Side-chain swaps in an antibody Fv designed against a phage tail assembly protein

The target is a phage tail assembly protein from Rhodomicrobium, its residues cited without a prefix: MAAPAKETIYKLLVPVTFEGSERTEIKLRRVKARDIRDLEREDAGSAQTFFLISRLSGWPPEGVEEMDAADIEGVATIIEGFIGKKRPRR

The starting Fv has heavy (H:) and light (L:) chains, each numbered sequentially: VH: EVKLVESGGGLVKPGGSLKLSCAASGFKFFSPGMSWIRQTPEKRLEWVATIITSNDDTYYPDSVKGRFTISKDNARNTLYLQMSSLRSGDTALYYCTRSEGIFYIILVWGQGTTVTVSS VL: DVLMTQTPLSLPVSLGDQASISCRSSQSLLLSFGIQGLEWYLQKPGQSPKLLIYKASRRLSGVPDRFSGSGSGTDFTLKISRVEAEDLGVYYCFQNLEFPLTFGSGTKLEIK

Here is the predicted structure of the unmutated complex.
Amino acid sequence: MAAPAKETIYKLLVPVTFEGSERTEIKLRRVKARDIRDLEREDAGSAQTFFLISRLSGWPPEGVEEMDAADIEGVATIIEGFIGKKRPRR
Amino acid sequence: EVKLVESGGGLVKPGGSLKLSCAASGFKFFSPGMSWIRQTPEKRLEWVATIITSNDDTYYPDSVKGRFTISKDNARNTLYLQMSSLRSGDTALYYCTRSEGIFYIILVWGQGTTVTVSS
Amino acid sequence: DVLMTQTPLSLPVSLGDQASISCRSSQSLLLSFGIQGLEWYLQKPGQSPKLLIYKASRRLSGVPDRFSGSGSGTDFTLKISRVEAEDLGVYYCFQNLEFPLTFGSGTKLEIK
Repeated sequence: MAAPAKETIYKLLVPVTFEGSERTEIKLRRVKARDIRDLEREDAGSAQTFFLISRLSGWPPEGVEEMDAADIEGVATIIEGFIGKKRPRR
Repeated sequence: EVKLVESGGGLVKPGGSLKLSCAASGFKFFSPGMSWIRQTPEKRLEWVATIITSNDDTYYPDSVKGRFTISKDNARNTLYLQMSSLRSGDTALYYCTRSEGIFYIILVWGQGTTVTVSS
Repeated sequence: DVLMTQTPLSLPVSLGDQASISCRSSQSLLLSFGIQGLEWYLQKPGQSPKLLIYKASRRLSGVPDRFSGSGSGTDFTLKISRVEAEDLGVYYCFQNLEFPLTFGSGTKLEIK
């Protein structure tokens, strides 16, 4: 089995433009303990999700706020895998 | 502000069917899933069904699998629970719920709709 | 399936008392980075359940600091430092880690 990649690339369904540049993908580094420590300063729910996406991608909050809802879900699923949460079989 | 309003509860005989609805309003936040949770007459809370918002995957406990179907209509912003082969043990107050964020915390509960299964 | 065992089932108190409620899971609720898949809900009379604490110890915004959650792995505690009338109702622990999602049986906090 190959070692886990340092970054995961997610292809956006809906491109996002910020800072004058169109983005068609988002790269996510793996979660570190400091990310979870800092997350606890954010309100529960969506704010924590947006914080993690911004932190792991390097995107500014403005960019994350423009993402399509389906792309937020896709990225959130990747992040769930980083913290060990798994969906059970049907 | 997110609100959930359940309807469609009632009295039904064993073996019968019933379809619950949950009208959602005020969705402004990422929600990874919606669920039905029921409260028995003994005040126990039991998870009944979950649908994942992005891909419509569904999950059920063994106690209702094959008898209940969760579904949604995005255009009407409505969640459904189709119940069939109802038993006395299905008598409960049925809540519609909405989870938020990557921890799937339940931030929104409706007021519930009562289902009574009785001969 | 993850079994959630709450004790006591009924907790009579006087206003101003400290209250302590235990929840024990049949499997560890520990995720990566020390995250715990354990939540506490309060259902006041005539109301729907409402979240108080998530990740075992994190209070939801607006929850008074007299509520505190603690514990790790399989053993969890909710404490109320000084019970007020608005705190009366049924408390449920809940694991949101694995399907089927499961609640504890509830602890009714009531006046002696």

All structures and effects on binding are computed estimates, and none has been tested by experiment.

The first mutant combines H:Y59L, H:I102N and L:L97W. Versus the starting design, the initial incumbent, it is predicted to bind far worse. Originally, H:Tyr59 rests against Pro88 and Arg90, while H:Ile102 makes a backbone hydrogen bond to Thr49 and lies among Thr49, Leu52, Ala76 and Glu80. L:Leu97 only grazes Lys86. The mutant cannot be placed reliably on the target. A polar asparagine plausibly suits the helical surface around H:102 poorly, but no swap is isolated.

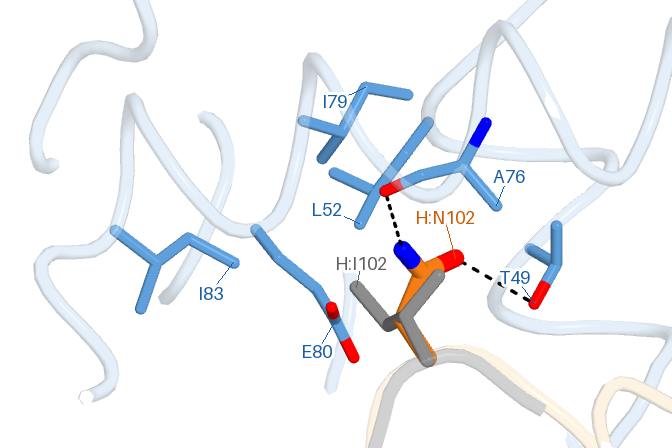
H:I102N near Thr49, Leu52, Ala76 and Glu80, with the old side chain gray, the new one orange and target residues blue. These views use one predicted model apiece and draw its polar contacts as dashes; a bond that most other predictions lack is treated as absent in the text.

With H:F103K, L:L31V and L:F33N, the binder may well hold the target far less avidly, according to the model. In the incumbent, H:Phe103 meets Leu39 and Ile83, and L:Phe33 covers Val31, Lys32, Ala33, Ile36 and Ile83, whereas L:Leu31 hardly reaches the target. No dependable bound arrangement emerges. Stripping both rings from a hydrophobic patch is the likely cause, and the starting design stays.

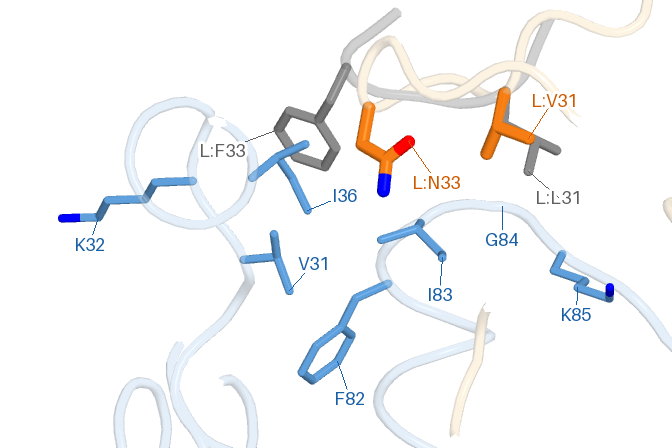
L:F33N and L:L31V, laid onto the earlier pose, near target residues Val31, Ile36 and Ile83.

Given H:Y104W in CDR-H3, the model expects improved binding. The tyrosine hydrogen-bonds to Glu80 and Arg87 and leans on Glu80 and Lys85. Tryptophan keeps the bond to Glu80 and lies against Lys85 and Arg87, whose long side chains probably suit its broader ring. Elsewhere, H:Tyr59 reaches Arg89 and L:Lys55 forms a salt bridge with Glu40. This mutant becomes the incumbent.

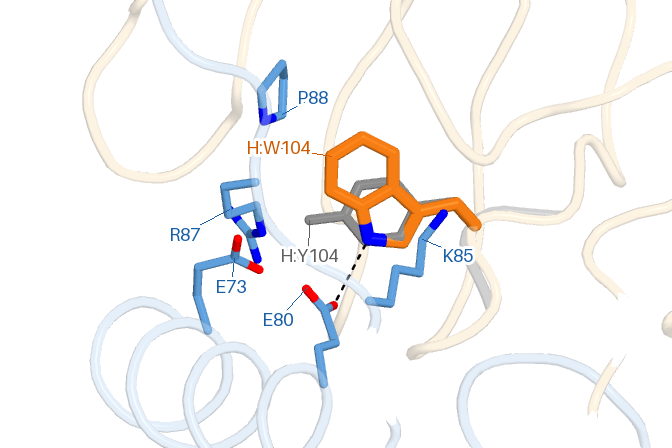
H:Y104W beside Glu80, Lys85 and Arg87.

Versus the incumbent, the combination of H:S54N, L:R58K and L:N96D is predicted to bind worse. H:Asn54 adds a backbone hydrogen bond to the existing Glu73 contact, and L:Asp96 adds a salt bridge with Lys85. L:Lys58 keeps arginine's salt bridge with Glu40 but not its bond to that residue's backbone. H:Phe30 also parts from Thr49, H:Ile105 leaves Ala44, and H:Glu100 loses its hydrogen bond to Ser46. These losses seem to outweigh the polar gains, and the swaps are dropped.

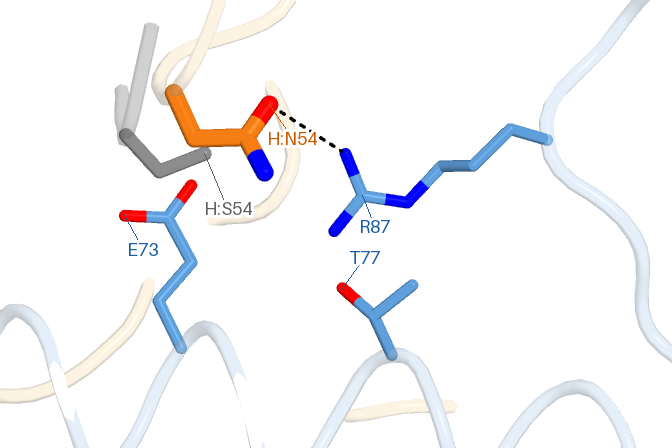
H:S54N near Glu73, Thr77 and Arg87.

With H:F30Y in CDR-H1, the binder is expected to hold the target much as before. Phenylalanine makes a backbone hydrogen bond to Ser46 and touches Thr49, Ile72, Glu73 and Ala76. Tyrosine retains only Ile72, and H:Ile102 loses Ala76. The thinner contacts do not explain the even outcome, and the incumbent stands.

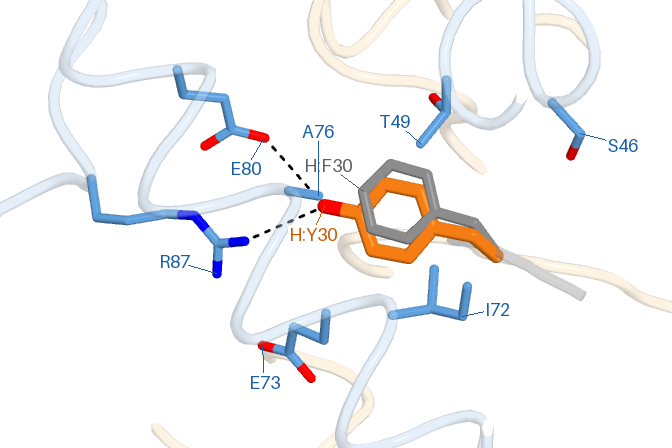
H:F30Y with Ser46, Thr49, Ile72, Glu73 and Ala76.

Given H:F30Y together with L:S32N and L:R58S, the model expects stronger binding. This time H:Tyr30 keeps the phenylalanine's contacts and adds hydrogen bonds to Glu80 and Arg87, presumably through its hydroxyl. L:Asn32 preserves the main-chain pairing with Ile83 and trades serine's other bond to that backbone for one to the backbone of Phe82. L:Ser58 gives up the salt bridge but hydrogen-bonds to Glu40, and H:Glu100 gains contact with Gly45 and the Ser46 backbone. Since tyrosine alone is neutral, the gain appears to need at least one light-chain swap. All three are carried forward.

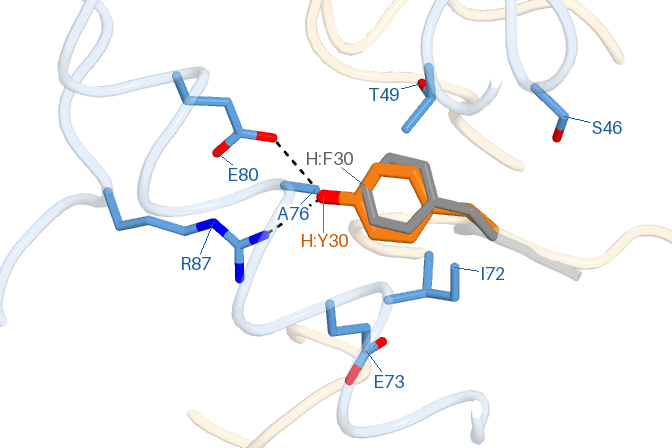
H:F30Y with Ser46, Ala76, Glu80 and Arg87.

Versus the incumbent, H:F29G in CDR-H1 is predicted to bind better. The phenylalanine lies against Phe50, whereas glycine only brushes Ser46 and Phe50, so the contacts offer no explanation. Removing the side chain may let the loop adopt a more favorable shape beside H:Tyr30. The glycine is kept.

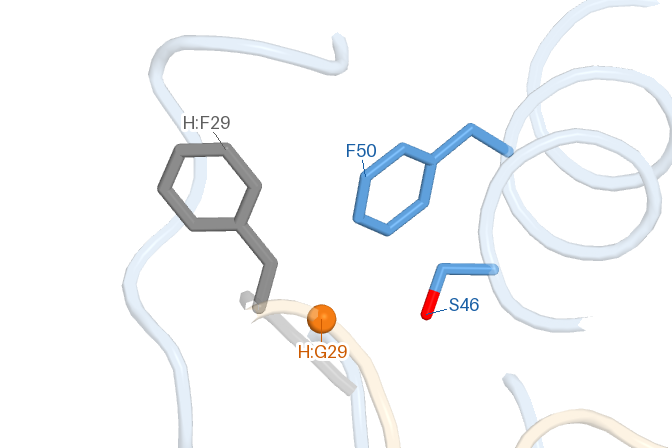
H:F29G near Ser46 and Phe50.

With H:G101D, L:N32G and L:Y54V, the modelled binder may well grip the target less avidly. Where glycine makes only slight contact, H:Asp101 bonds to the Gly45 backbone, but its neighbor H:Glu100 loses much of its hold on Gly45 and Ser46. L:Gly32 keeps only the main-chain bond with Ile83, and valine at framework position L:54 abandons tyrosine's contacts with Ala44 and Gln48. New contacts from H:Ile102, L:Lys55 and L:Leu60 apparently fail to compensate, and the incumbent remains.

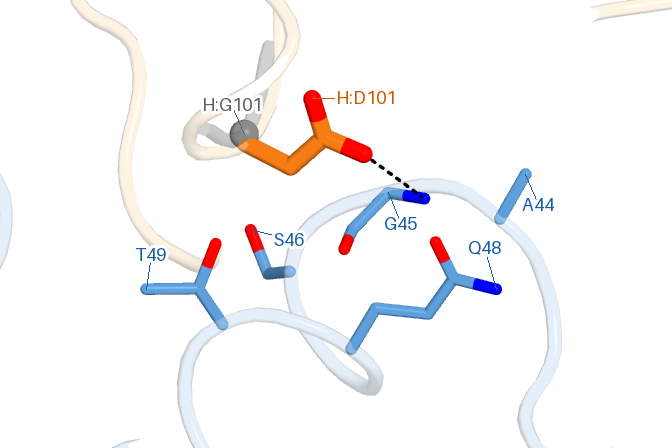
H:G101D near Ala44, Gly45, Ser46 and Thr49.

Given H:E100R in CDR-H3, the model expects greatly diminished binding. Glutamate fits against Gly45 and Ser46 and hydrogen-bonds to both the backbone and side chain of Ser46. Arginine still bonds to Ser46 but loses the backbone bond and the close fit, while H:Tyr59 leaves Arg89 and H:Ile102 leaves Ile79. A carboxylate can accept a bond from a backbone amide where the target passes from loop to helix, a role the longer, positive arginine probably cannot fill. Glutamate stays.

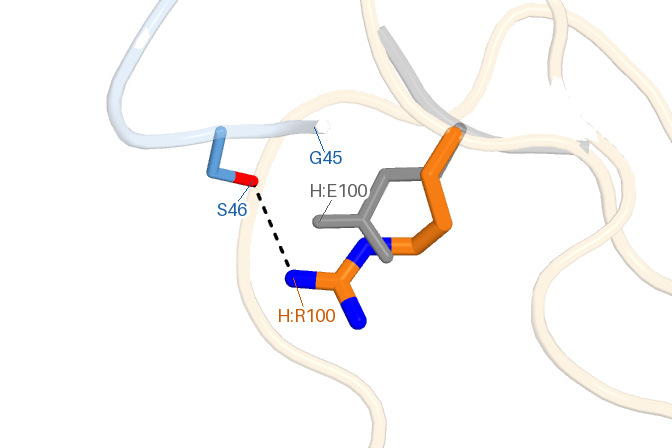
H:E100R beside Gly45 and Ser46.

Versus the incumbent, H:G29I is predicted to bind worse. Glycine's faint contacts with Ser46 and Phe50 give way to no lasting contact, and H:Glu100 loses its close fit and backbone bond to Ser46. As glycine outperforms both phenylalanine and isoleucine, this position seems to favor smallness or flexibility over hydrophobic bulk. The swap is discarded.

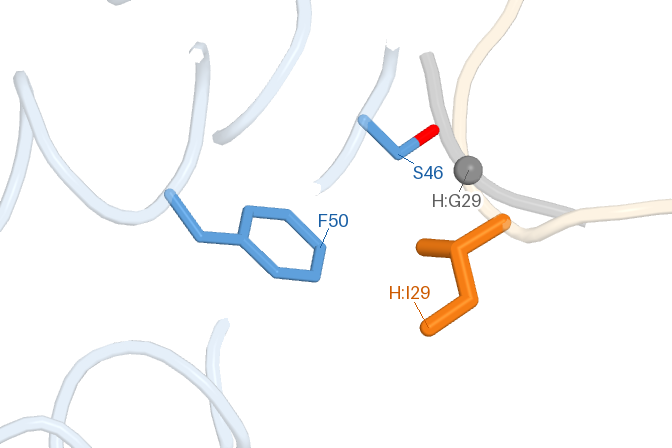
H:G29I near Ser46 and Phe50.

With L:N96Q in CDR-L3, the binder is expected to engage the target about as before. Asparagine and glutamine make the same backbone hydrogen bond to Lys85, which a slightly longer amide side chain would have little reason to disturb. The incumbent keeps asparagine.

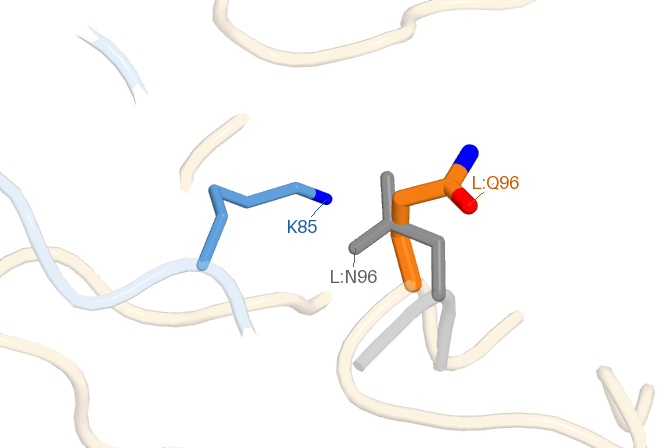
L:N96Q beside Lys85.

Given H:G101M, H:W104Q and L:I35V, the model expects much weaker binding. H:Met101 extends from glycine's marginal position to Glu73 and Ala76, and H:Tyr30 loses those same residues and its bond to Ser46, which suggests competition for space. H:Gln104 retains Glu80 and Lys85 but lacks tryptophan's contact with Arg87, and the shorter L:Val35 keeps Ile83 but loses Ile36. Despite added contacts at H:Ser54, L:Leu31 and L:Asn32, the set is rejected, and its cost cannot be assigned to one swap.

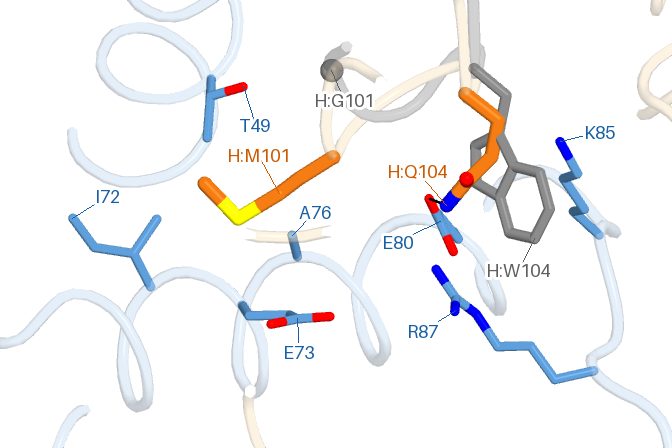
H:W104Q and H:G101M near Glu73, Ala76, Glu80, Lys85 and Arg87.

Versus the incumbent, the mutant bearing H:I105L, L:L31M and L:I35L is predicted to bind better. L:Met31 settles against Ile83 and Lys85, which leucine only skims. L:Leu35 preserves the contacts with Ile36 and Ile83, while H:Leu105 eases away from Ala44. In addition, H:Ile102 gains Ile83 and L:Glu98 forms a salt bridge with Lys86. Methionine's longer, flexible chain may contribute, although it is not tested alone. All three swaps enter the incumbent.

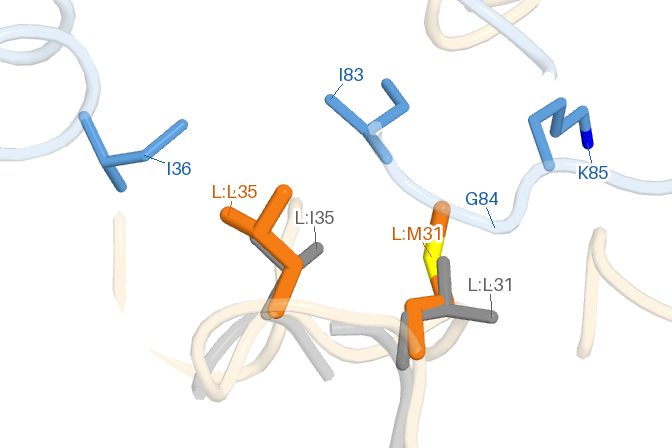
L:L31M and L:I35L near Ile36, Ile83, Gly84 and Lys85.

With L:L35M in CDR-L1, the modelled binder may well hold the target about as firmly as before. Methionine touches Ile36 and Ile83 as leucine does, while L:Asn32 picks up Gly84 and L:Phe33 loses Ile83. Either nonpolar side chain appears able to span this patch, and leucine is retained.

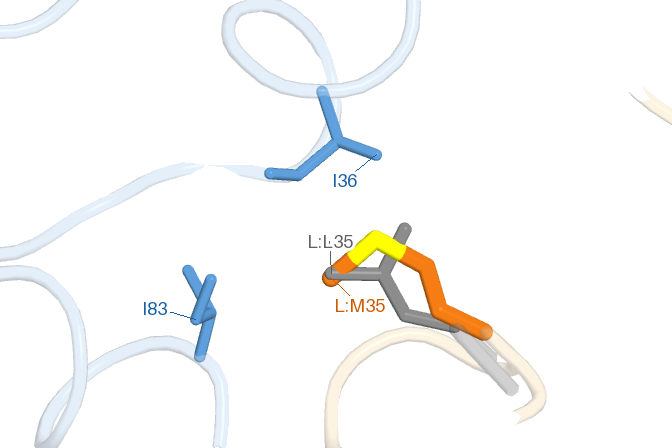
L:L35M beside Ile36 and Ile83.

Given H:G33S in CDR-H1, the model expects essentially unaltered binding. Neither residue has a persistent contact with the target, and the only gain is indirect, between H:Ile52 and Pro88. A small side chain seems tolerated here, but the swap is not adopted.

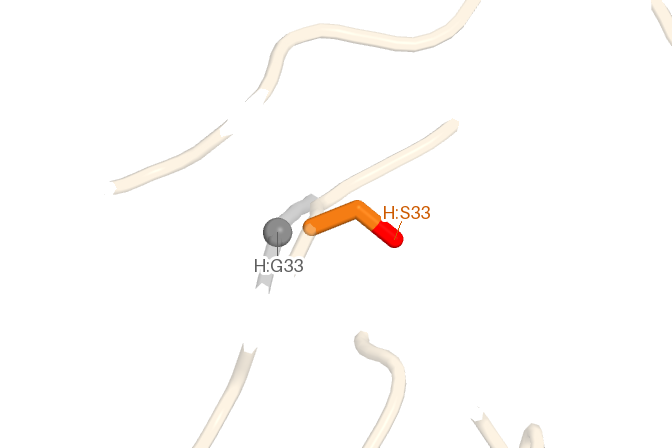
H:G33S, with no target residue near enough to be drawn.

Versus the incumbent, the CDR-H3 swaps H:I102V, H:F103D and H:L105Y together give far worse predicted binding. H:Val102 stays against Ala76, Ile79, Glu80 and Ile83 but loses Thr49, including the backbone hydrogen bond. H:Asp103 gives up Leu39 and scarcely reaches Ile83, and its charge is probably ill suited to that nonpolar surface. H:Tyr105 engages Ala44, Gly45 and Gln48 more fully than leucine, yet H:Glu100 loses its hold on Ser46. None of these swaps is kept.

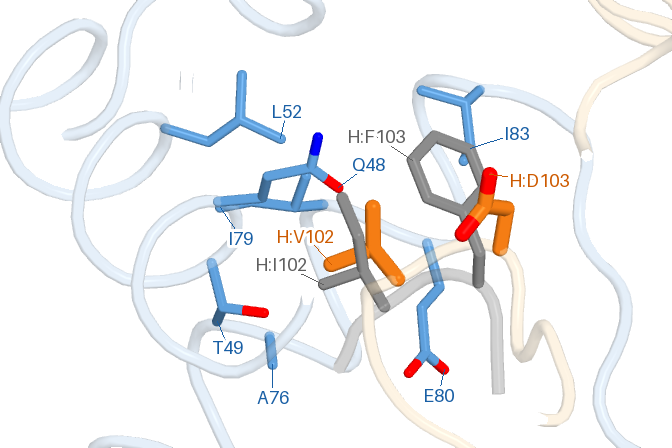
H:I102V and H:F103D near Thr49, Ala76, Ile79, Glu80 and Ile83.

The best design overall carries H:F29G, H:F30Y, H:Y104W, H:I105L, L:L31M, L:S32N, L:I35L and L:R58S. It has a confidently modelled interface and is predicted to bind far better than the starting design. Its sequence is: VH: EVKLVESGGGLVKPGGSLKLSCAASGFKGYSPGMSWIRQTPEKRLEWVATIITSNDDTYYPDSVKGRFTISKDNARNTLYLQMSSLRSGDTALYYCTRSEGIFWLILVWGQGTTVTVSS VL: DVLMTQTPLSLPVSLGDQASISCRSSQSLLMNFGLQGLEWYLQKPGQSPKLLIYKASSRLSGVPDRFSGSGSGTDFTLKISRVEAEDLGVYYCFQNLEFPLTFGSGTKLEIK

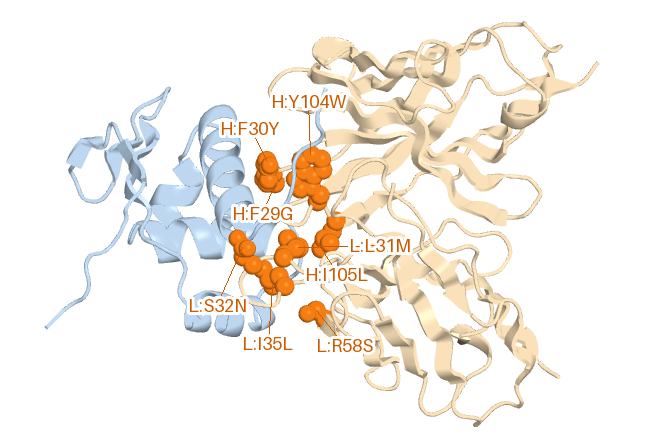
The final complex, with the target pale blue, the binder pale orange and side chains that differ from the start as orange spheres.

The predictions favor a binder that covers the target's helices with nonpolar side chains. H:Ile102 spans Thr49, Ala76, Ile79 and Ile83, and H:Phe103 and L:Phe33 present rings to the patch formed by Val31, Ile36, Leu39 and Ile83. The case for these three rests on their contacts and on combined swaps. Leucine or methionine serves at L:35, and methionine at L:31 extends the cover toward Lys85.

Around this core, the predictions favor well-placed polar groups. Single swaps support glutamate at H:100, against Gly45 and Ser46, and tryptophan at H:104, bonded to Glu80 and flanked by Lys85 and Arg87. They also support glycine at H:29, although it hardly meets the target. Tyrosine at H:30, asparagine at L:32 and serine at L:58 are favored as a group. At the rim, the best model has L:Tyr54 on Gln48 and H:Tyr59 along Pro88 to Arg90, and it pairs L:Lys55 with Glu40, L:Glu98 with Lys86 and H:Asp57 with Arg90.

The predictions disfavor arginine at H:100 and bulky hydrophobic residues at H:29. Less directly, they argue against polar or charged replacements at H:102, H:103 and L:33, and against enlarging H:Gly101. Several mutants add hydrogen bonds or a salt bridge and still lose predicted affinity while loosening the hold on Ser46, so new contacts are best sought where they leave that anchor and the hydrophobic core intact.